# Substitutions in a minibinder against a bacterial HAD family phosphatase

This site on a bacterial HAD family phosphatase mixes hydrophobic side chains with polar loops and charges of both signs. A binder has to cover the greasy surface while leaving the polar groups access to water or to a suitable partner.

Target sequence: MKRESGQLFKAALFDFDGVIVHSTPIHLDGWAHAYRALFQREIDVDLLQTLVGQSTVEIGTLLAKQSGKPEARSELTRHKAKYVLENLASIPLIPGVGEFIIRLTAARIPYGIASNAPRAFLESALTRHQLPHAFYLGLEDYAHPKPHPEPYLKGAKKLSWDEHSHHEIAVFEDSVHGVQSALKAEMIAIGVCSQHTPDILKKAGAFYCIEDFLDYKLLETHFAL

Starting binder sequence: PASDDDVEIDAEVEFGGFKSTIEGVTESEAKLLMIAMYIFIADGDDEEAKKEQFKIAEEKFEEIVRERREEARRSGRGGRRRRVRGRRRFR

Predicted structure:
Amino acid sequence: MKRESGQLFKAALFDFDGVIVHSTPIHLDGWAHAYRALFQREIDVDLLQTLVGQSTVEIGTLLAKQSGKPEARSELTRHKAKYVLENLASIPLIPGVGEFIIRLTAARIPYGIASNAPRAFLESALTRHQLPHAFYLGLEDYAHPKPHPEPYLKGAKKLSWDEHSHHEIAVFEDSVHGVQSALKAEMIAIGVCSQHTPDILKKAGAFYCIEDFLDYKLLETHFAL
Amino acid sequence: PASDDDVEIDAEVEFGGFKSTIEGVTESEAKLLMIAMYIFIADGDDEEAKKEQFKIAEEKFEEIVRERREEARRSGRGGRRRRVRGRRRFR
Repeated sequence: MKRESGQLFKAALFDFDGVIVHSTPIHLDGWAHAYRALFQREIDVDLLQTLVGQSTVEIGTLLAKQSGKPEARSELTRHKAKYVLENLASIPLIPGVGEFIIRLTAARIPYGIASNAPRAFLESALTRHQLPHAFYLGLEDYAHPKPHPEPYLKGAKKLSWDEHSHHEIAVFEDSVHGVQSALKAEMIAIGVCSQHTPDILKKAGAFYCIEDFLDYKLLETHFAL
Repeated sequence: PASDDDVEIDAEVEFGGFKSTIEGVTESEAKLLMIAMYIFIADGDDEEAKKEQFKIAEEKFEEIVRERREEARRSGRGGRRRRVRGRRRFR
């Protein structure tokens, strides 16, 4: 995937789940834990990886059927949910994002967070990881969450960018709905492939995609770092 | 931060079209329920799945609050809790 030379962003907005925190693994770990607790067997790791992006109903149905006990779906789902809630503190950062945010702060490049998650979830995670943040907006701050452009339009206002070209703002997103939200706000989406392939996010309109934030050379060319 | 452990409120918490009314909780506890609802309901794609996940979120929340309060009694943390009449909304 190639980016256009010379695109220089002056501000950034971040999604949260799948962009700052890597919440997918705790859900997969929850299913593996539930399967082991209920059936006394390990789940096939390759099967588990195919589950990324599917709904709780789809995953629970498939795993209960795989176990030979399709009627166990609800109990399996209950075990998974308890595991996730008990282990919220173990949700890690997306690799490299902490250092990237520190670099933005040091360079005085404005940034903030706009998420469909509740502010309480954002605040808990930001405190736990000791991340610098200028502002964060959660579900409570919008009448219309993503894919509506309002979350990112309110982000631009908090950046003091409501009178500037929104194409100067890079939006880091991991979801089709989030990319659509950024584009409707006339901003440039950079796909973070924490759950989707680059092809999916590019078809949604992402300018380019990254696996995570470890490729600082690539990121620095876009932000003059 | 446990700065809101000293005040108990009656809370109405709403997420994703689901509402829970809980009595005698701290602000921190009401926020925990919001997080639980977010985690569980966001994974559901249809109304039956969301309804099931909402019930699970409430059950786990009650368990966690009960355990935290039992631990506080055993440790002898001597905070007297005040009650504030009225209902606070968390959406």

All structures and binding changes described here come from computational prediction, and none from laboratory measurement.

## I35F/I56V

Q: In which direction does predicted binding move for the I35F/I56V variant?

A: Downward: it deteriorates relative to the start. Binder I35, in the first helix, originally rests against target A120 and F121, while binder I56, in the second, lies against target R78. The variant cannot be placed reliably, so its contacts are unknown. Phenylalanine may be too bulky or valine too short, but their effects cannot be separated. The starting design stays.

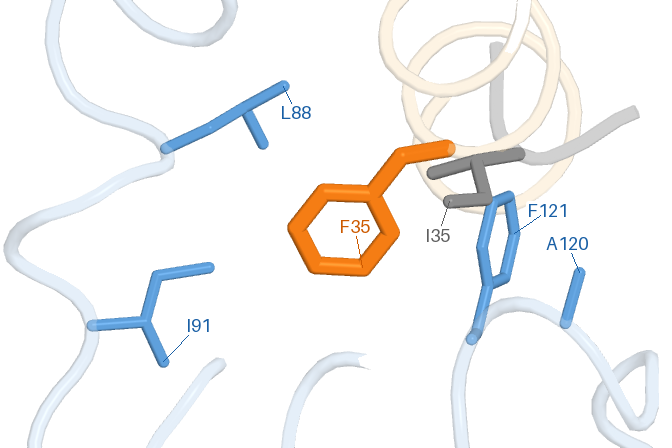
I35F is shown near target L88, I91, A120 and F121, with the old side chain gray, the new one orange and target residues blue. Dashes in these pictures mark polar contacts in a single prediction; the text counts only contacts that most of the models share.

## A49D

Q: Does A49D hurt predicted binding?

A: No, it helps greatly. Binder position 49, in the second helix, touches target V57 as either alanine or aspartate, so its own contact does not explain the gain. Elsewhere, binder D45 gains hydrogen bonding to target T56, and the backbone of binder I39 bonds to target H27. Binder A36 and E52 lose contact with target L85 and S74, respectively. The carboxylate may help seat the neighboring loop. A49D is carried forward.

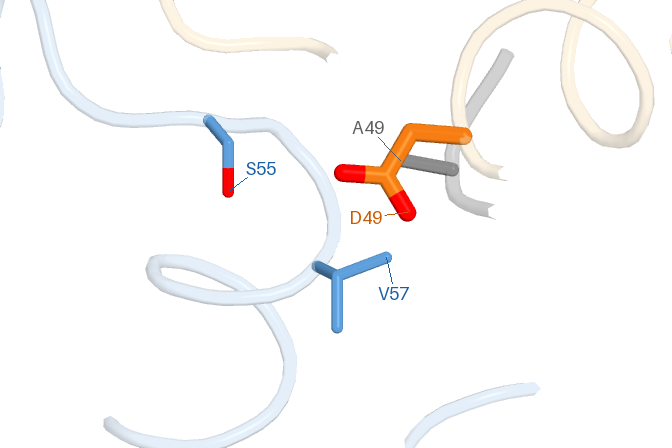
A49D is shown with target S55 and V57.

## P1M

Q: What is the predicted effect of P1M on binding?

A: Negative. Neither proline nor methionine at the binder's N-terminus keeps a stable contact with the target. Binder D43 gains a hydrogen bond to target T56, while binder I39 loses target H27 and L88. The effect seems indirect, and the contacts offer no clear cause. P1 stays.

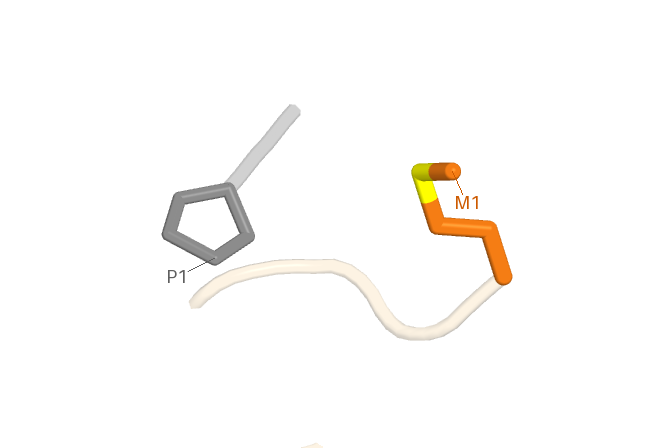
P1M is shown with the old binder laid onto the new pose and no target residue close enough to draw.

## F40L/A42G

Q: Which way does modelled binding shift with F40L/A42G?

A: Upward: it improves on the best design so far. In the binder's first helix, L40 covers target A81, V84 and L85, as phenylalanine does. In the following loop, glycine gives up alanine's contact with target S55, and binder D45 gains a hydrogen bond to that serine. Smaller side chains may let this region settle more comfortably, though neither substitution can be credited alone. Both are kept alongside A49D.

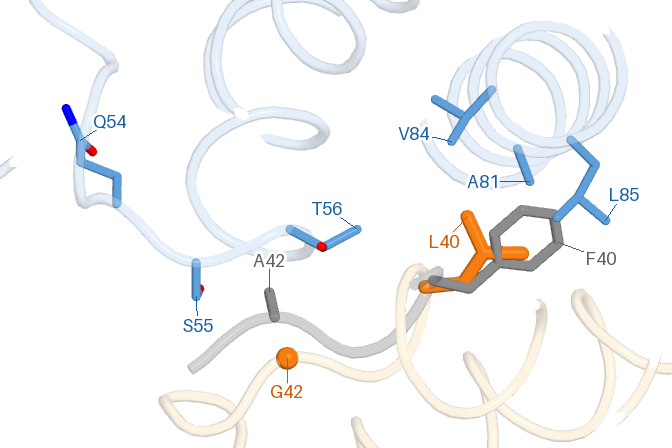
F40L/A42G is shown with target Q54, S55, T56, A81, V84 and L85.

## Y38H

Q: Is Y38H expected to hurt binding?

A: Yes, severely. Binder Y38, in the first helix, hydrogen-bonds to target D17 and nestles against target A117, P118 and F121. Histidine keeps all these partners, so their identity does not explain the drop. Its shorter reach may force a shift, consistent with binder K31 losing its salt bridge to target E123 and binder F15 leaving target L139. Y38 stays.

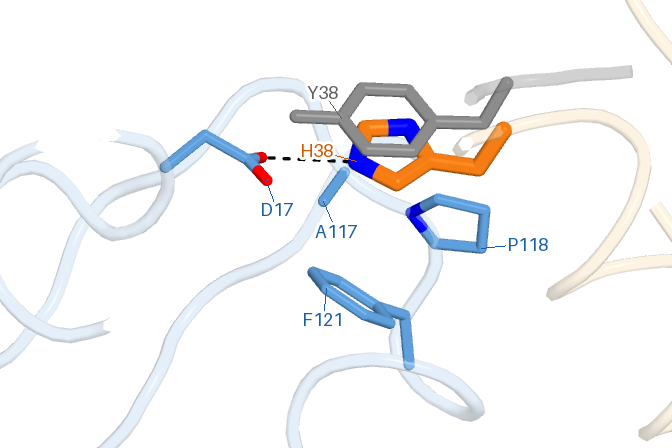
Y38H is shown with target D17, A117, P118 and F121.

## K31M

Q: What verdict describes the computed effect of K31M on binding?

A: Negative. Binder K31, in the first helix, lies against target A120 and forms a salt bridge with target E123. Methionine preserves the nonpolar contact but has no charge to pair with the glutamate, which probably accounts for the decline. K31 is retained.

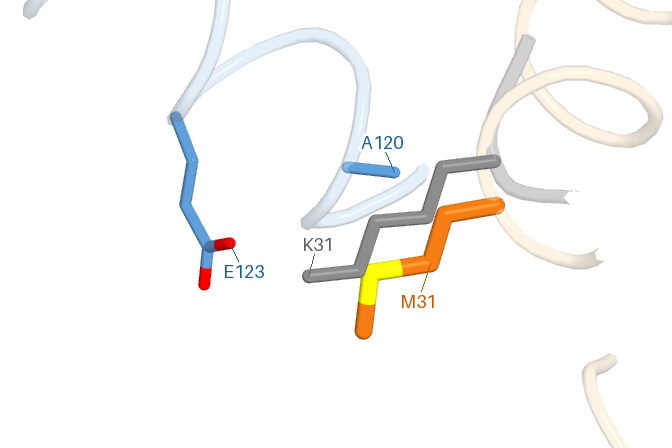
K31M is shown with target A120 and E123.

## Y38M

Q: In which direction does Y38M move predicted binding?

A: Sharply downward. With methionine, the binder has no dependable modelled position on the target. A flexible thioether offers neither tyrosine's hydroxyl for target D17 nor its flat ring for target A117, P118 and F121, a plausible reason for the loss. The variant is set aside.

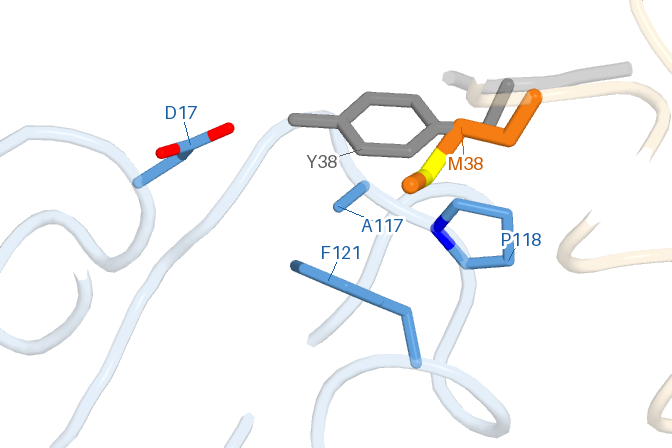
Y38M is shown with target D17, A117, P118 and F121.

## I35M

Q: Does I35M harm modelled binding?

A: Yes, greatly. Binder I35 sits against target L88, A120 and F121. Methionine keeps A120 and F121 but trades L88 for target S124, and binder D45 loses its hydrogen bond to target S55. Both side chains are hydrophobic, which suggests that isoleucine's compact, branched shape matters. I35 stays.

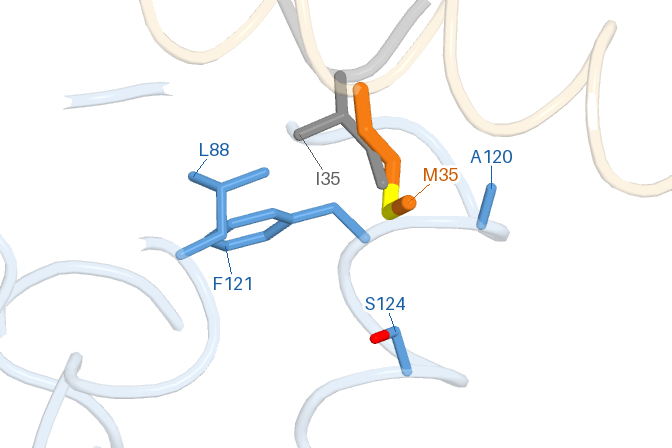
I35M is shown with target L88, A120, F121 and S124.

## G42V

Q: How does G42V affect predicted binding?

A: Negatively. Binder G42 has no lasting target contact, and valine only grazes target T56. Binder I35 and L40 meanwhile lose target L88 and V84, respectively. A branched side chain may restrict the loop while adding little packing. The best design so far keeps glycine.

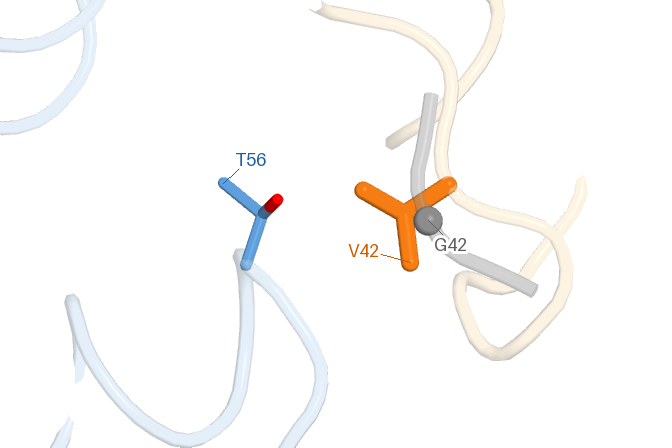
G42V is shown with target T56.

## I35G

Q: Which way does computed binding go for the I35G variant?

A: Steeply downward. Where binder I35 spans target L88, A120 and F121, glycine scarcely reaches F121. The salt bridge between binder E52 and target R73 also disappears. Removing the side chain probably leaves a hydrophobic gap, and glycine may loosen the helix too. The substitution is dropped.

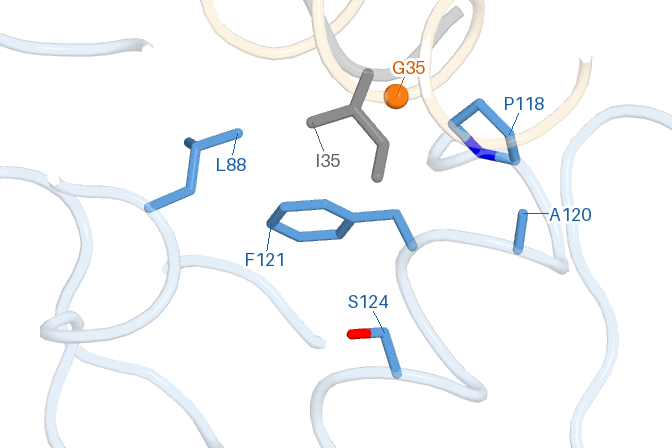
I35G is shown with target L88, P118, A120, F121 and S124.

## Y38I/E52W

Q: Is Y38I/E52W predicted to hurt binding?

A: Yes, badly. Isoleucine cannot reproduce the hydrogen bond from binder Y38 to target D17, and tryptophan cannot reproduce the salt bridge from binder E52, in the second helix, to target R73. The variant's placement is too uncertain to assign new contacts. Other variants suggest that losing tyrosine could suffice, but the share of each substitution is unknown. Neither is kept.

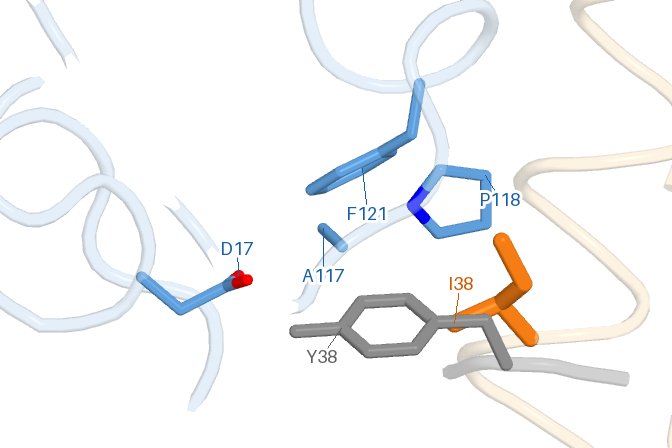
Y38I is shown with target D17, A117, P118 and F121.

## D45S

Q: What is the modelled effect of D45S on binding?

A: Negative. Binder D45, in the loop between the helices, hydrogen-bonds to target S55, whereas serine only brushes it. Serine is also polar, but it may be too short to replace the carboxylate. D45 remains.

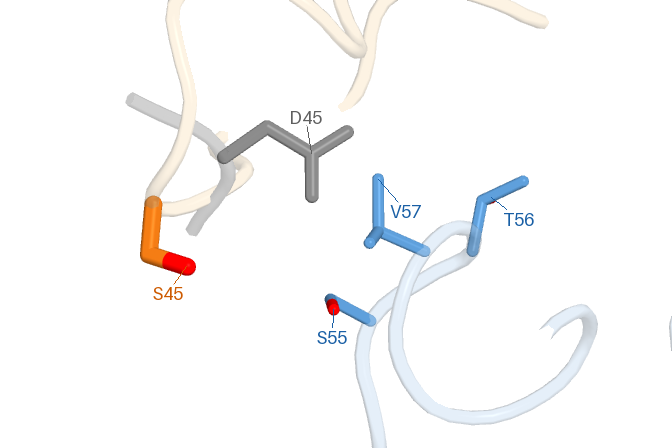
D45S is shown with target S55, T56 and V57.

## K60V

Q: In which direction does predicted binding change with K60V?

A: Upward: it improves. Binder K60, in the second helix, lies against target R78 and K82, which are positive like itself. Valine keeps both contacts and adds target A81, while binder L32 and I35 gain target L85. It likely relieves repulsion while fitting against the hydrocarbon stems of the basic residues. K60V joins the best design so far.

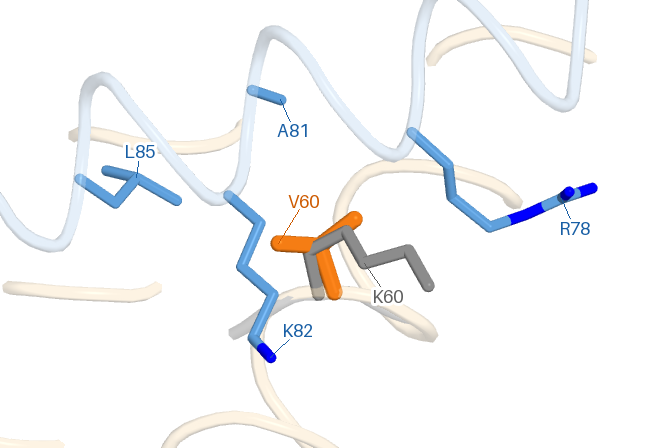
K60V is shown with target R78, A81, K82 and L85.

## F15M/I64D

Q: Does F15M/I64D hurt computed binding?

A: Yes, it does. In the binder's first strand, M15 keeps phenylalanine's contact with target L139 and adds target P118. In the second helix, D64 replaces isoleucine's packing against target K82, L85 and E86 with a negative charge near E86. That looks the likelier cause, although neither substitution is tested alone. Both are dropped.

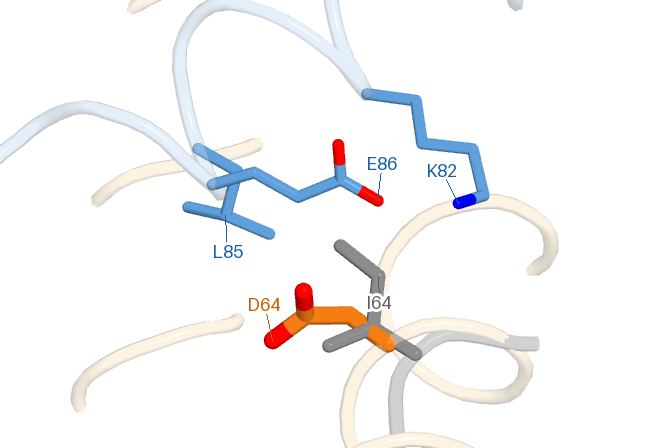
I64D is shown with target K82, L85 and E86.

## E67I

Q: What is the expected effect of E67I on binding?

A: Neutral. Binder E67, in the second helix, forms a salt bridge with target K82 but also sits near negative target E86. Isoleucine only skims K82, so the lost attraction and the relieved repulsion may roughly cancel. E67 stays.

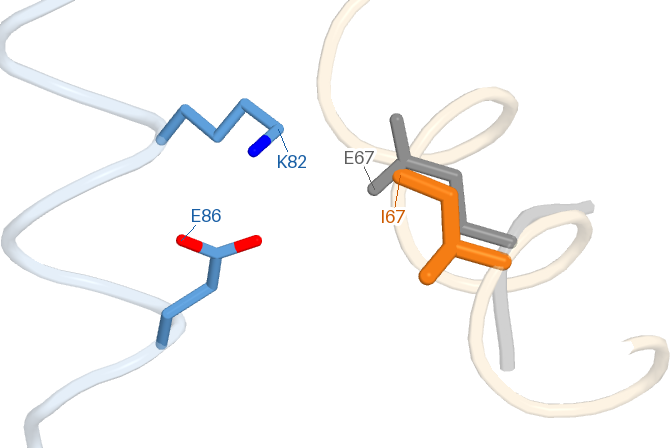
E67I is shown with target K82 and E86.

## What this target wants from a binder

The overall best design carries F40L/A42G/A49D/K60V, and its predicted binding is far better than that of the start.

Final sequence: PASDDDVEIDAEVEFGGFKSTIEGVTESEAKLLMIAMYILIGDGDDEEDKKEQFKIAEEVFEEIVRERREEARRSGRGGRRRRVRGRRRFR

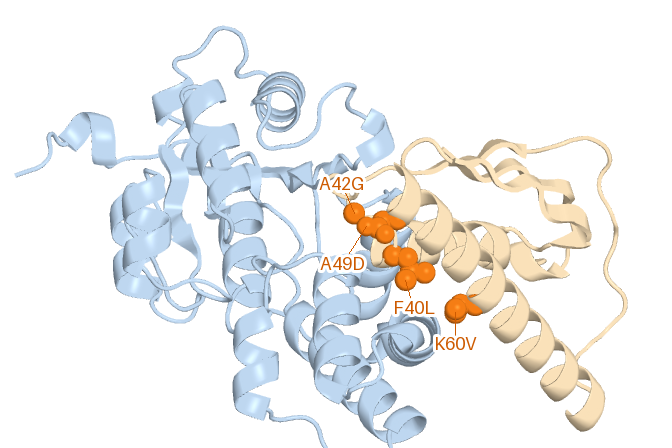
The whole final complex is shown with the target pale blue, the binder pale orange and side chains that differ from the start as orange spheres.

In the binder's first helix, the predictions favor tyrosine at 38, bonding to target D17, and isoleucine at 35, against target L88, A120 and F121. Every replacement tried alone at these positions brings a large predicted loss. Binder I39 and L40 extend the hydrophobic face, and a positive side chain at 31 pairs with target E123.

In the binder's loop, they favor glycine over valine at 42, and aspartate at 45 to reach target S55.

In the second helix, they favor aspartate at 49, which in the final model joins binder E52 in pairing with target R73. Branched hydrophobic residues suit binder positions 60 and 64, along the target helix running through R78 and E86.

The predictions argue against reshaping binder residues 35 or 38, removing the charge at 31 or 45, and placing like charges where nonpolar packing fits, as at 60 and probably 64.